# Fitting a nanobody to the helical face of a tetratricopeptide repeat protein

How do you cover exposed hydrophobic side chains when charged and polar ones lie right beside them? That was the problem posed by this site on a tetratricopeptide repeat protein from Bacteroidales. Its largely helical surface mixes aromatic rings and small aliphatic groups with glutamate, glutamine and arginine, which are costly to bury without a partner.

The target sequence, possibly one domain of the protein: MTLPTEITHLIDKNEIEEAIVAITRLIENSHDNACLFFERGRLFWRLERRRDAISDYARAAELDPSSPAAEALEQAMTIMQFYDKSRYNP

The starting nanobody (VHH): QVQLQESGGGLVQAGGSLRLSCAASGRTSSILAMGWFRQAPGKEREFVAAIASKFGLTNYADSVKGRFTISRDNAKNTVYLQMNSLKPEDTAVYYCAAKASRSRSGAYAYWGQGTQVTVSS

Predicted starting complex, target first:
């Protein structure tokens, strides 16, 4: 799925909060669109809103198990756990 | 398995910049994330930055946010740490690390041998 040009333009200008607002409005009109949740999750991650990003990735993966969101969720969880020194045999 | 080779360390004045590189070889398709830790003399190893293999996901320690940038060249299986506005407190041995599979605990971390970064005033 391709985001509307309006939203991609906001992202290119680094206006990430505004892009999130715009995607959220689209989600309100299409609650089962996995791609919108996936893309919003990526933007939340850029703002360091990790929990919000993971929640959106999980929702996207639930809506469409073939979506890249399931892999994105695994990658996000791996990054969150990367700093835990007990898991890397300090 | 996976082998990691760091490069780019050295001596730099405070306020300066360095770029570290970490090249991965071996079974690189199994890598989920790569990153950097550092250890100063007499201190515990601490997390610096990590980048996922896909989707451009990154995470940074608070102490380096805004100064360091981690990036990845997928074609070369190499991650970079661009270190700007360096401070004497950044002096440490920097270790590249990789985590391959989440089906097991973090005990599957792979480590490089480390590269020295020294920041003088």
């Amino acid at each position: 799925m391709t985001l509307p040009t309006e939203i991609t333009h906001l992202i290119d200008k680094n206006e990430i909060e505004e892009a999130i607002v715009a995607i959220t409005r689209l989600i309100e009109n299409s609650h089962d669109n996995a791609c919108l949740f996936f893309e919003r999750g990526r933007l939340f991650w850029r703002l360091e809103r990790r929990r919000d990003a993971i929640s959106d990735y999980a929702r996207a993966a639930e809506l469409d198990p073939s979506s890249p969101a399931a892999e994105a969720l695994e990658q996000a969880m791996t990054i969150m756990q990367f700093y835990d020194k007990s898991r890397y045999n300090p | 398995q996976v082998q990691l080779q760091e490069s780019g360390g050295g001596l730099v004045q405070a306020g300066g910049s360095l770029r570290l590189s970490c090249a991965a070889s071996g079974r690189t398709s199994s890598i989920l994330a790569m990153g950097w830790f550092r250890q100063a003399p007499g201190k515990e190893r601490e997390f610096v930055a990590a980048i996922a293999s896909k989707f451009g996901l990154t995470n940074y320690a608070d102490s380096v946010k805004g100064r360091f940038t981690i990036s990845r060249d997928n074609a070369k299986n190499t991650v970079y740490l661009q270190m700007n506005s360096l401070k004497p407190e950044d002096t440490a041995v920097y270790y590249c690390a990789a985590k391959a599979s989440r089906s097991r605990s973090g005990a599957y971390a792979y480590w490089g041998q480390g590269t020295q970064v020294t920041v003088s005033s």

All complexes here were modeled, so the structures and binding outcomes are predictions, not measurements. Numbering runs sequentially along each chain and follows no antibody scheme.

At the start, the binder's CDR2 set Phe55 and Leu57 around target Gln75, while binder Lys54 paired with target Glu71. Residues from all three CDRs and the framework surrounded target Phe82. Each mutant was made from, and compared with, the best design so far, called the reference.

## F55L + N59R

Predicted binding was essentially unchanged by F55L + N59R, and the starting design remained the reference. In CDR2, Phe55 had spanned target Phe38, Pro68, Glu71, Ala72 and Gln75, whereas leucine reached only Ala72 and Gln75. Binder Arg59 replaced a hydrogen bond to target Arg50 with a nearby like charge, but gained target Tyr83 and a hydrogen bond to the Met80 backbone. Gains and losses may have canceled.

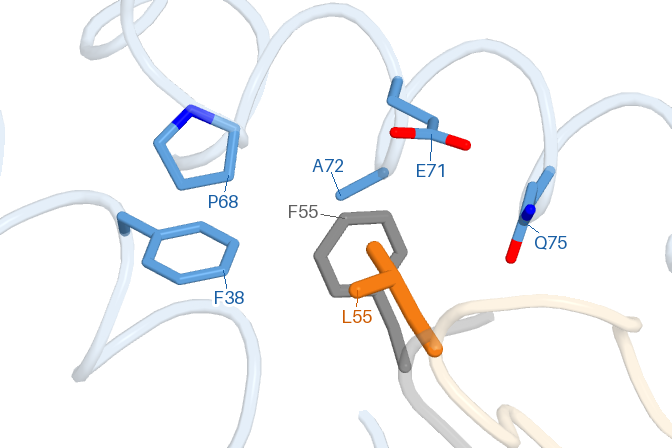
F55L is shown with the old side chain gray, the new one orange, and target Phe38, Pro68, Glu71, Ala72 and Gln75 blue. Throughout, dashed lines are the polar contacts of just the one model drawn; a bond that most other predictions lack is treated as absent in the text.

## F55L + L57V + A109L

F55L + L57V + A109L ranked lower and was dropped. It shortened both Phe55 and Leu57, which had rested against target Trp45, Gln75 and Ala76, and enlarged CDR3's Ala109 beside target Tyr88. The mutant could not be placed reliably, so poorer hydrophobic coverage by CDR2 is only a possible cause.

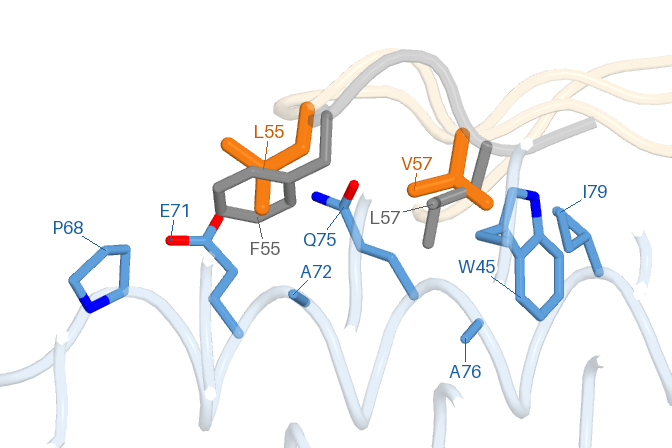
F55L + L57V are shown near target Trp45, Pro68, Ala72, Gln75 and Ala76.

## L32N + A33Y + N59S

With L32N + A33Y + N59S, predicted affinity was lower. In the reference's CDR1, Leu32 lay against target Glu74 and Thr78, and Ala33 against target Phe82. Tyrosine may have crowded that spot, and serine may have fallen short of target Arg50, but there was no trustworthy complex to check.

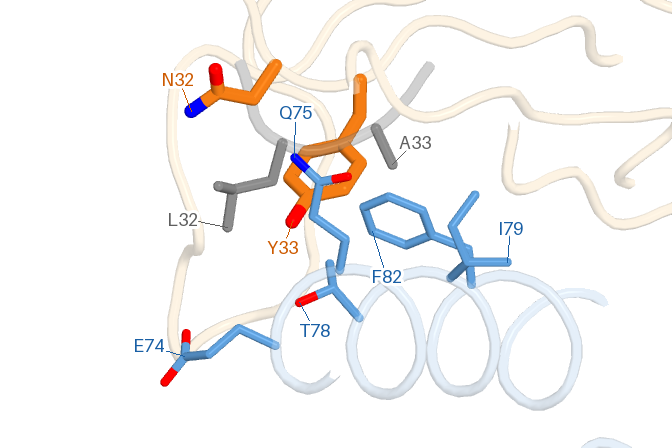
A33Y + L32N are shown near target Glu74, Thr78 and Phe82.

## K54T + A107I + A109D

K54T + A107I + A109D ranked level with the reference and was not kept. Binder Thr54 exchanged the salt bridge to target Glu71 for hydrogen bonds to Glu71 and Gln75, suggesting that a neutral polar group could substitute. In CDR3, Ile107 only grazed the target, and Asp109 lost alanine's contact with target Tyr88.

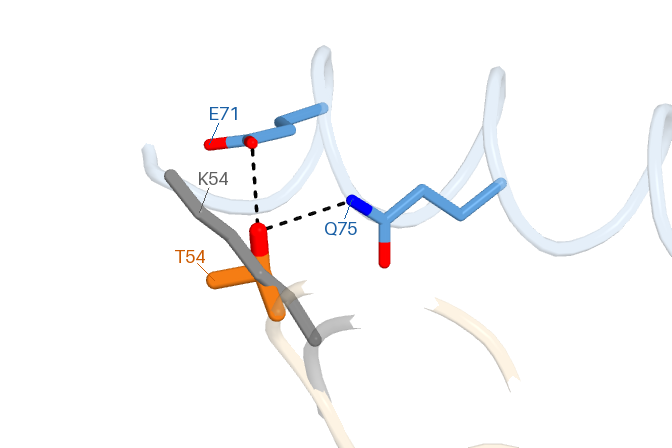
K54T is shown beside target Glu71 and Gln75.

## M34F + G56D + L57M

M34F + G56D + L57M was predicted to bind far more tightly and became the reference. Binder Met57 kept leucine's contacts with target Trp45, Gln75 and Ala76 and also reached target Tyr57 and Ala72. A longer, unbranched side chain plausibly fitted this hydrophobic patch better.

Phe34 in CDR1, like the methionine before it, merely brushed target Phe82, and Asp56 in CDR2 had no persistent partner. The contacts therefore point to Met57, but the swaps were not separated, and the others could have influenced loop shape.

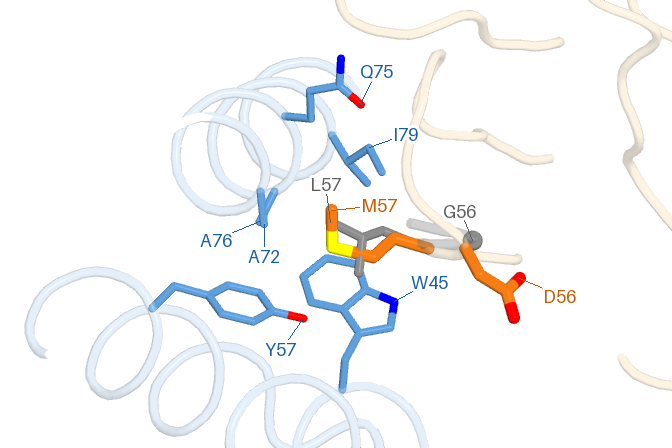
L57M + G56D are shown with target Trp45, Tyr57, Ala72, Gln75 and Ala76.

## F34R + K54P

Predicted binding was greatly reduced by F34R + K54P, and no dependable arrangement emerged. Binder position 34 usually faces the nanobody core, where arginine's charge would be hard to accommodate. Proline removed the salt bridge to target Glu71 and may have distorted the CDR2 backbone that bonded to target Gln75.

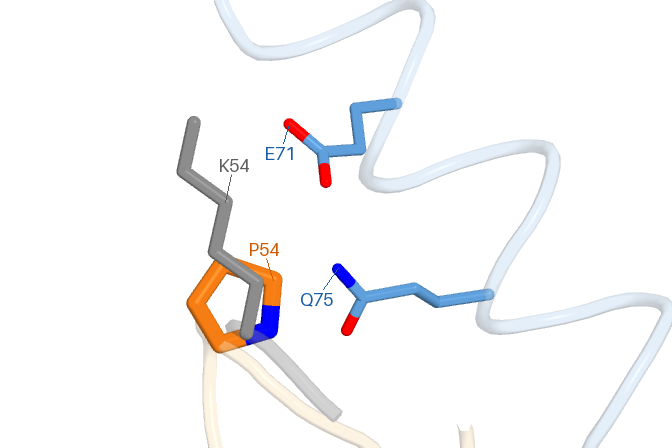
K54P is shown beside target Glu71 and Gln75.

## A50Y + K99F

A50Y + K99F ranked far lower. Ala50 in CDR2 had sat against target Ile79, and Lys99 in CDR3 along target Thr78 and Phe82. Aromatic rings need room even on a hydrophobic surface, so crowding is a reasonable guess, although the mutant's placement was uncertain.

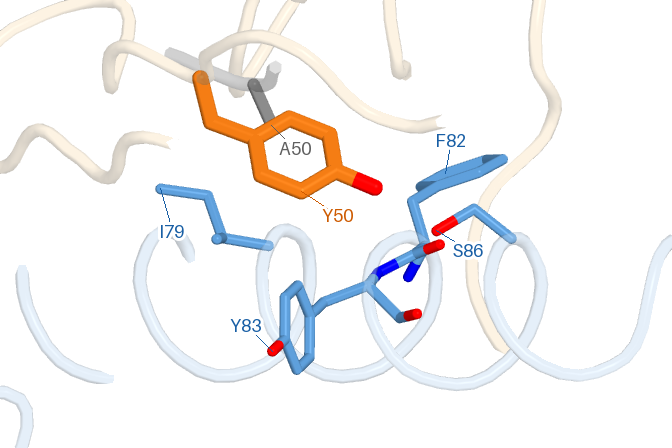
A50Y is shown with target Ile79, Phe82, Tyr83 and Ser86.

## L32V + F34N + K99Y

The L32V + F34N + K99Y mutant was predicted to bind more weakly. Binder Val32 and Tyr99 kept their predecessors' partners and Asn34 stayed marginal, though Ala33 lost touch with target Phe82. These small contact changes do not clearly explain the decline.

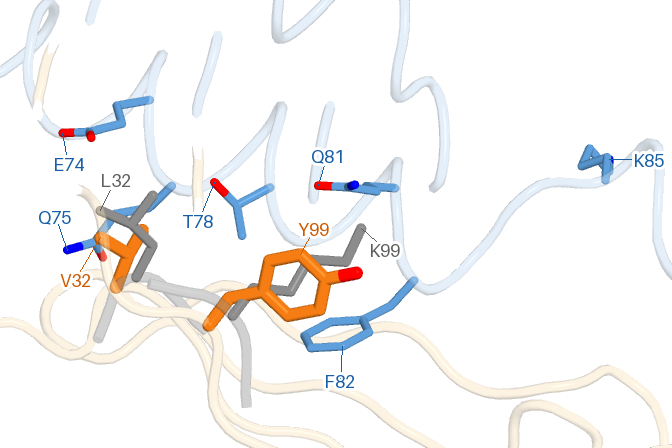
K99Y + L32V are shown with target Glu74, Gln75, Thr78 and Phe82.

## M57Y + K99P + Y108S

Predicted affinity was much lower for M57Y + K99P + Y108S, which gave no convincing complex. A rigid tyrosine may not have fitted where binder Met57 lay between target Trp45 and Ala72. Equally, proline could have bent CDR3 away from target Thr78 and Phe82. Binder Tyr108 had made no lasting contact.

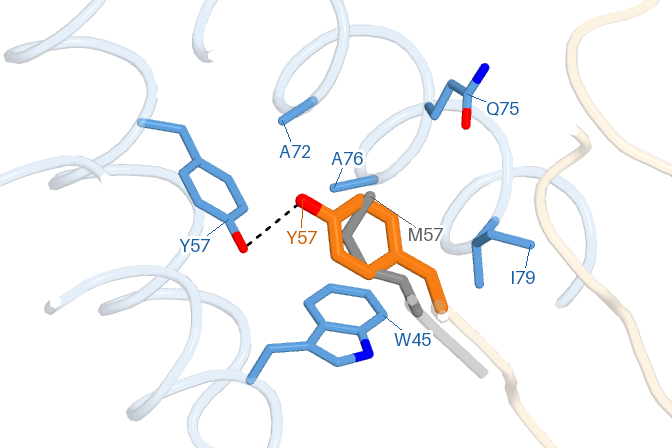
M57Y is shown among target Trp45, Tyr57, Ala72 and Ala76.

## A50N + S53T + N59P

A50N + S53T + N59P was expected to hurt considerably. These CDR2 swaps put a polar amide beside target Ile79, added a branch beside target Gln75, and removed the side chain that bonded to target Arg50. Any could have mattered, and the modeled geometry was too doubtful to say which.

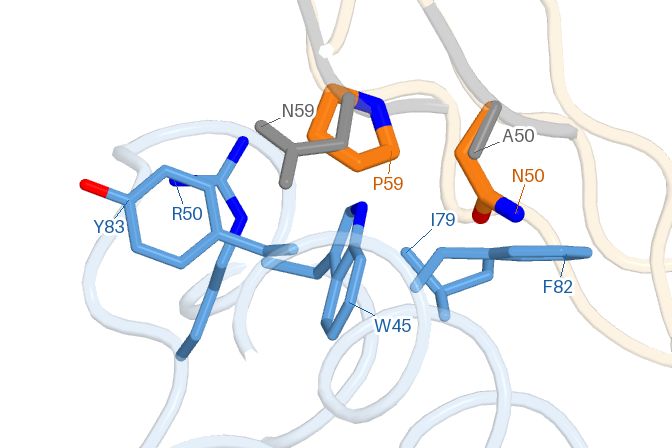
N59P + A50N are laid onto the reference's pose near target Trp45, Arg50, Ile79 and Phe82.

## K54E + M57L

K54E + M57L reduced predicted binding. Binder Glu54 kept its backbone hydrogen bond to target Gln75 but lost contact with target Glu71, which it would tend to repel. Going back to Leu57 cost the contact with target Ala72. Both charge repulsion and shorter reach could have contributed.

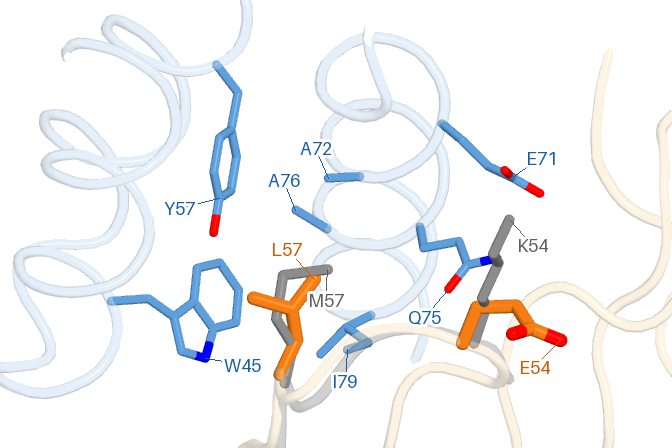
M57L + K54E are shown with target Trp45, Tyr57, Glu71, Ala72 and Gln75.

## S53A + K54S

S53A + K54S ranked higher and was carried forward as the reference. Both CDR2 positions kept their backbone hydrogen bonds to target Gln75, while the side-chain bond to it passed from Ser53 to Ser54. The salt bridge to target Glu71 disappeared, so it was evidently dispensable here. As with Thr54 earlier, a small hydroxyl-bearing residue seemed well placed to engage the glutamine's amide.

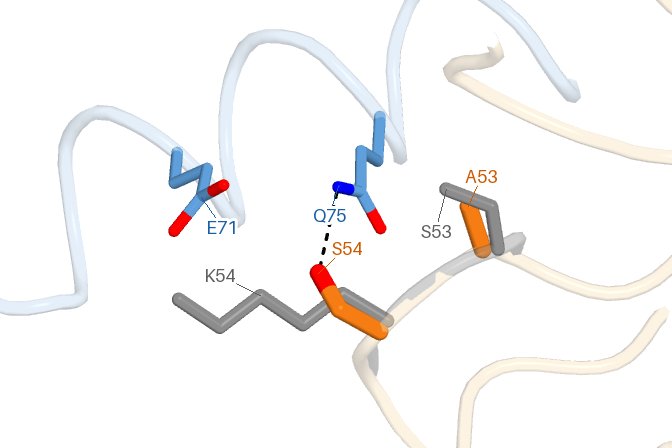
K54S + S53A are shown beside target Glu71 and Gln75.

## F34S + A107I

F34S + A107I left predicted affinity about the same, and the reference stood. Binder Ser34 was as peripheral to target Phe82 as phenylalanine had been, and Ile107 only skimmed target Thr78 and Gln81. A ring at position 34 appeared unnecessary.

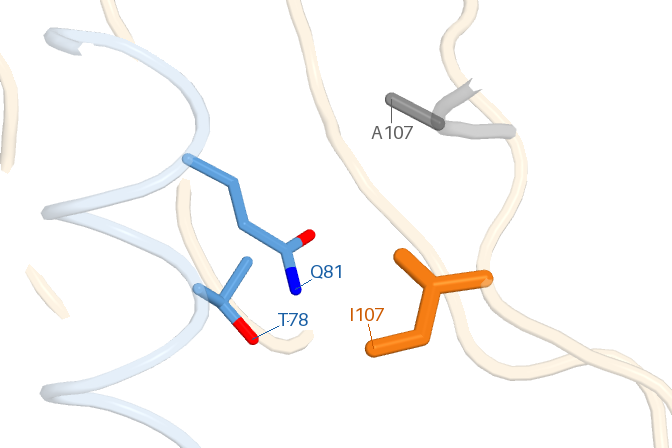
A107I is shown near target Thr78 and Gln81, with the old binder laid onto the new pose.

## S101A + S105G + A107I

The CDR3 swaps S101A + S105G + A107I were expected neither to help nor to hurt, and were not kept. Position 101 lost a faint contact with target Glu74, position 105 stayed unengaged, and Ile107 again just reached the surface. These side chains probably contributed little to the interface.

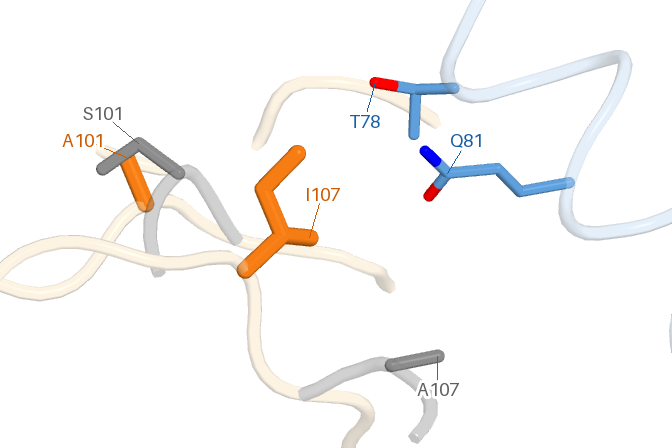
A107I + S101A are shown near target Thr78 and Gln81, with the old binder laid onto the new pose.

## F34S + S105G

Combining F34S + S105G made no appreciable difference to predicted binding, so the reference stayed. Binder position 34 still only brushed target Phe82, and position 105 had no regular partner before or after, consistent with the other mutants carrying these swaps.

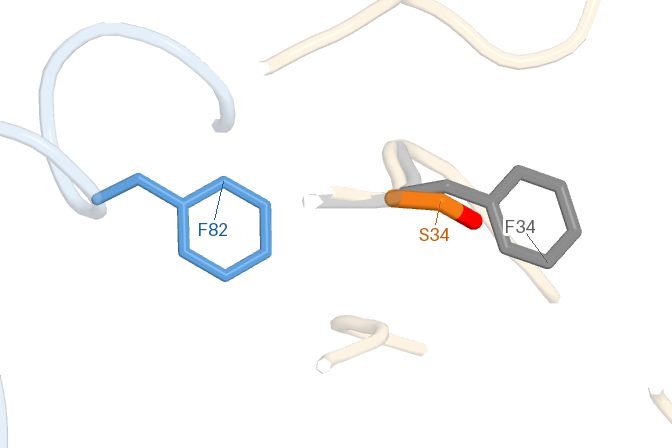
F34S is shown near target Phe82.

## I51L + F55G

I51L + F55G was predicted to bind far more weakly. Binder position 51 remained at the fringe of target Ile79, but Gly55 gave up all of the ring's contacts, including target Phe38 and Pro68. Binder Ala53 also lost its backbone bond to target Gln75, suggesting that the ring had helped seat the loop.

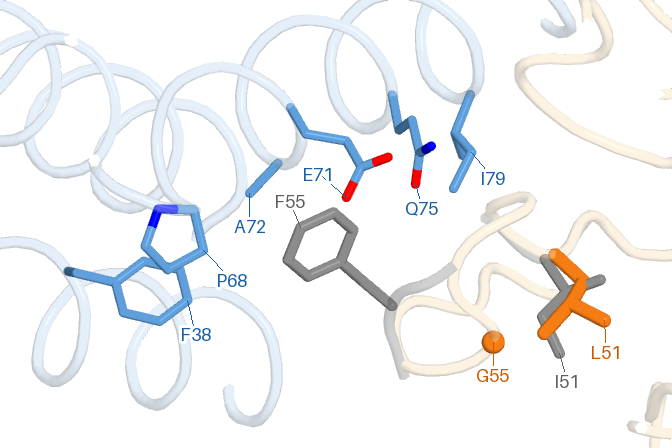
F55G + I51L are shown with target Phe38, Pro68, Ala72, Gln75 and Ile79.

## A53L + F55V

A53L + F55V ranked much lower, without a reliable model of the complex. Valine was probably too short to cover target Phe38 and Pro68 as binder Phe55 had, while Leu53 may have crowded the turn beside target Gln75.

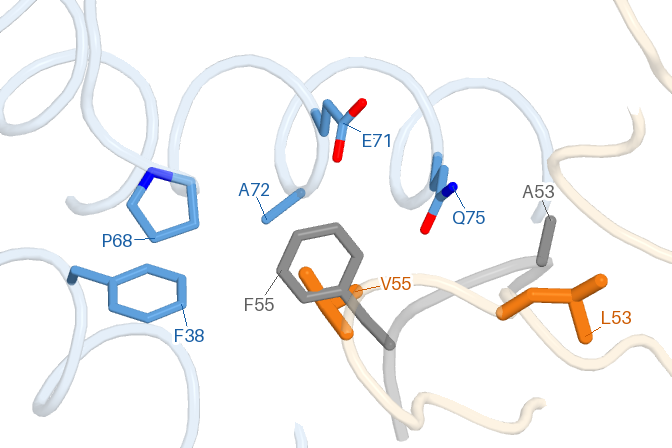
F55V + A53L are shown with target Phe38, Pro68, Glu71, Ala72 and Gln75.

## F55D + S101D + G106L

Predicted affinity fell sharply with F55D + S101D + G106L. Binder Asp55 retained only a glancing contact with target Gln75, and Ala53 again lost its backbone bond. A carboxylate likely suited neither the hydrophobic patch nor nearby target Glu71. In CDR3, Asp101 hardly engaged, Leu106 met target Phe82, and Arg102 gained a salt bridge to target Glu74, but these did not compensate.

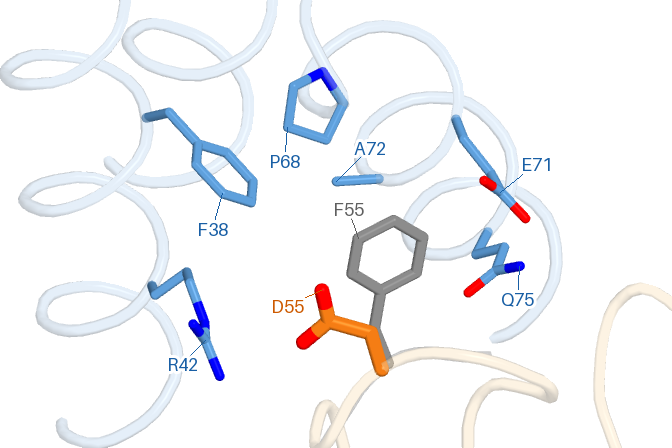
F55D is shown with target Phe38, Arg42, Pro68, Glu71 and Gln75.

## L32F + F55L

L32F + F55L strongly reduced predicted binding and left the binder's position unresolved. Leu55 had been tolerated alongside N59R in the starting design, so it cannot simply take the blame. Binder Phe32 may have been too bulky against target Glu74, Gln75 and Thr78, or the smaller Leu55 may have lacked compensation this time.

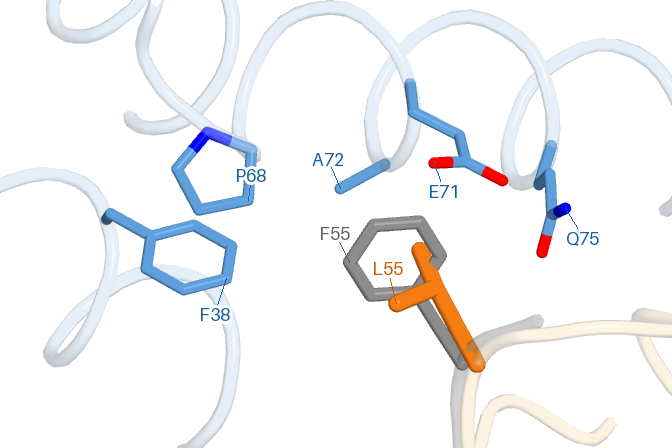
F55L is shown with target Phe38, Pro68, Glu71, Ala72 and Gln75.

## The final design: M34F + S53A + K54S + G56D + L57M

The best design overall was: QVQLQESGGGLVQAGGSLRLSCAASGRTSSILAFGWFRQAPGKEREFVAAIAASFDMTNYADSVKGRFTISRDNAKNTVYLQMNSLKPEDTAVYYCAAKASRSRSGAYAYWGQGTQVTVSS

It ranked far higher than the start, and its interface was predicted with moderate confidence.

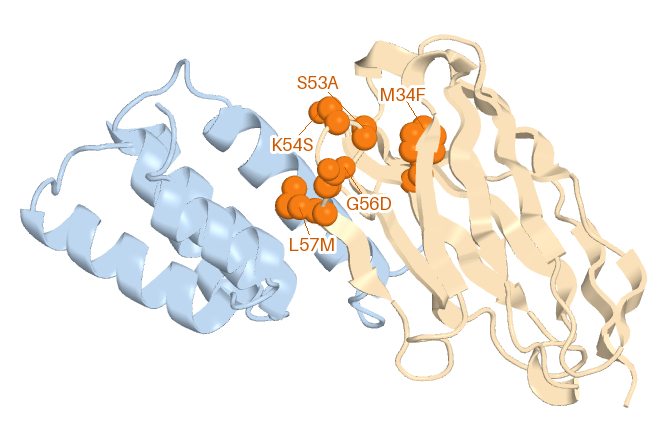
The final complex is shown with the target pale blue, the binder pale orange, and the side chains changed from the start as orange spheres.

## What this target wants from a binder

The predictions favored an interface led by CDR2. They preferred an aromatic Phe55 over target Phe38, Pro68 and Ala72, and a flexible, hydrophobic Met57 reaching target Trp45, Tyr57 and Ala72. Small residues at binder positions 53 and 54 suited hydrogen bonding to target Gln75, with no need for a salt bridge to Glu71.

The best design also retained binder Leu32 against target Thr78, Asn59 bonded to target Arg50, and a cradle for target Phe82 built from small Ala33, Ala50 and Ala97, aromatic Phe37 and Phe47, and the long chain of Lys99. Binder positions 101, 105 and 107 tolerated some swaps without benefit, and position 34 accepted serine.

The predictions disfavored mutants with small or acidic residues at binder position 55, glutamate at 54, aromatic bulk at 32, 33, 50 or 57, or proline at 54, 59 or 99. Because every mutant combined swaps, these single-position preferences remain inferences.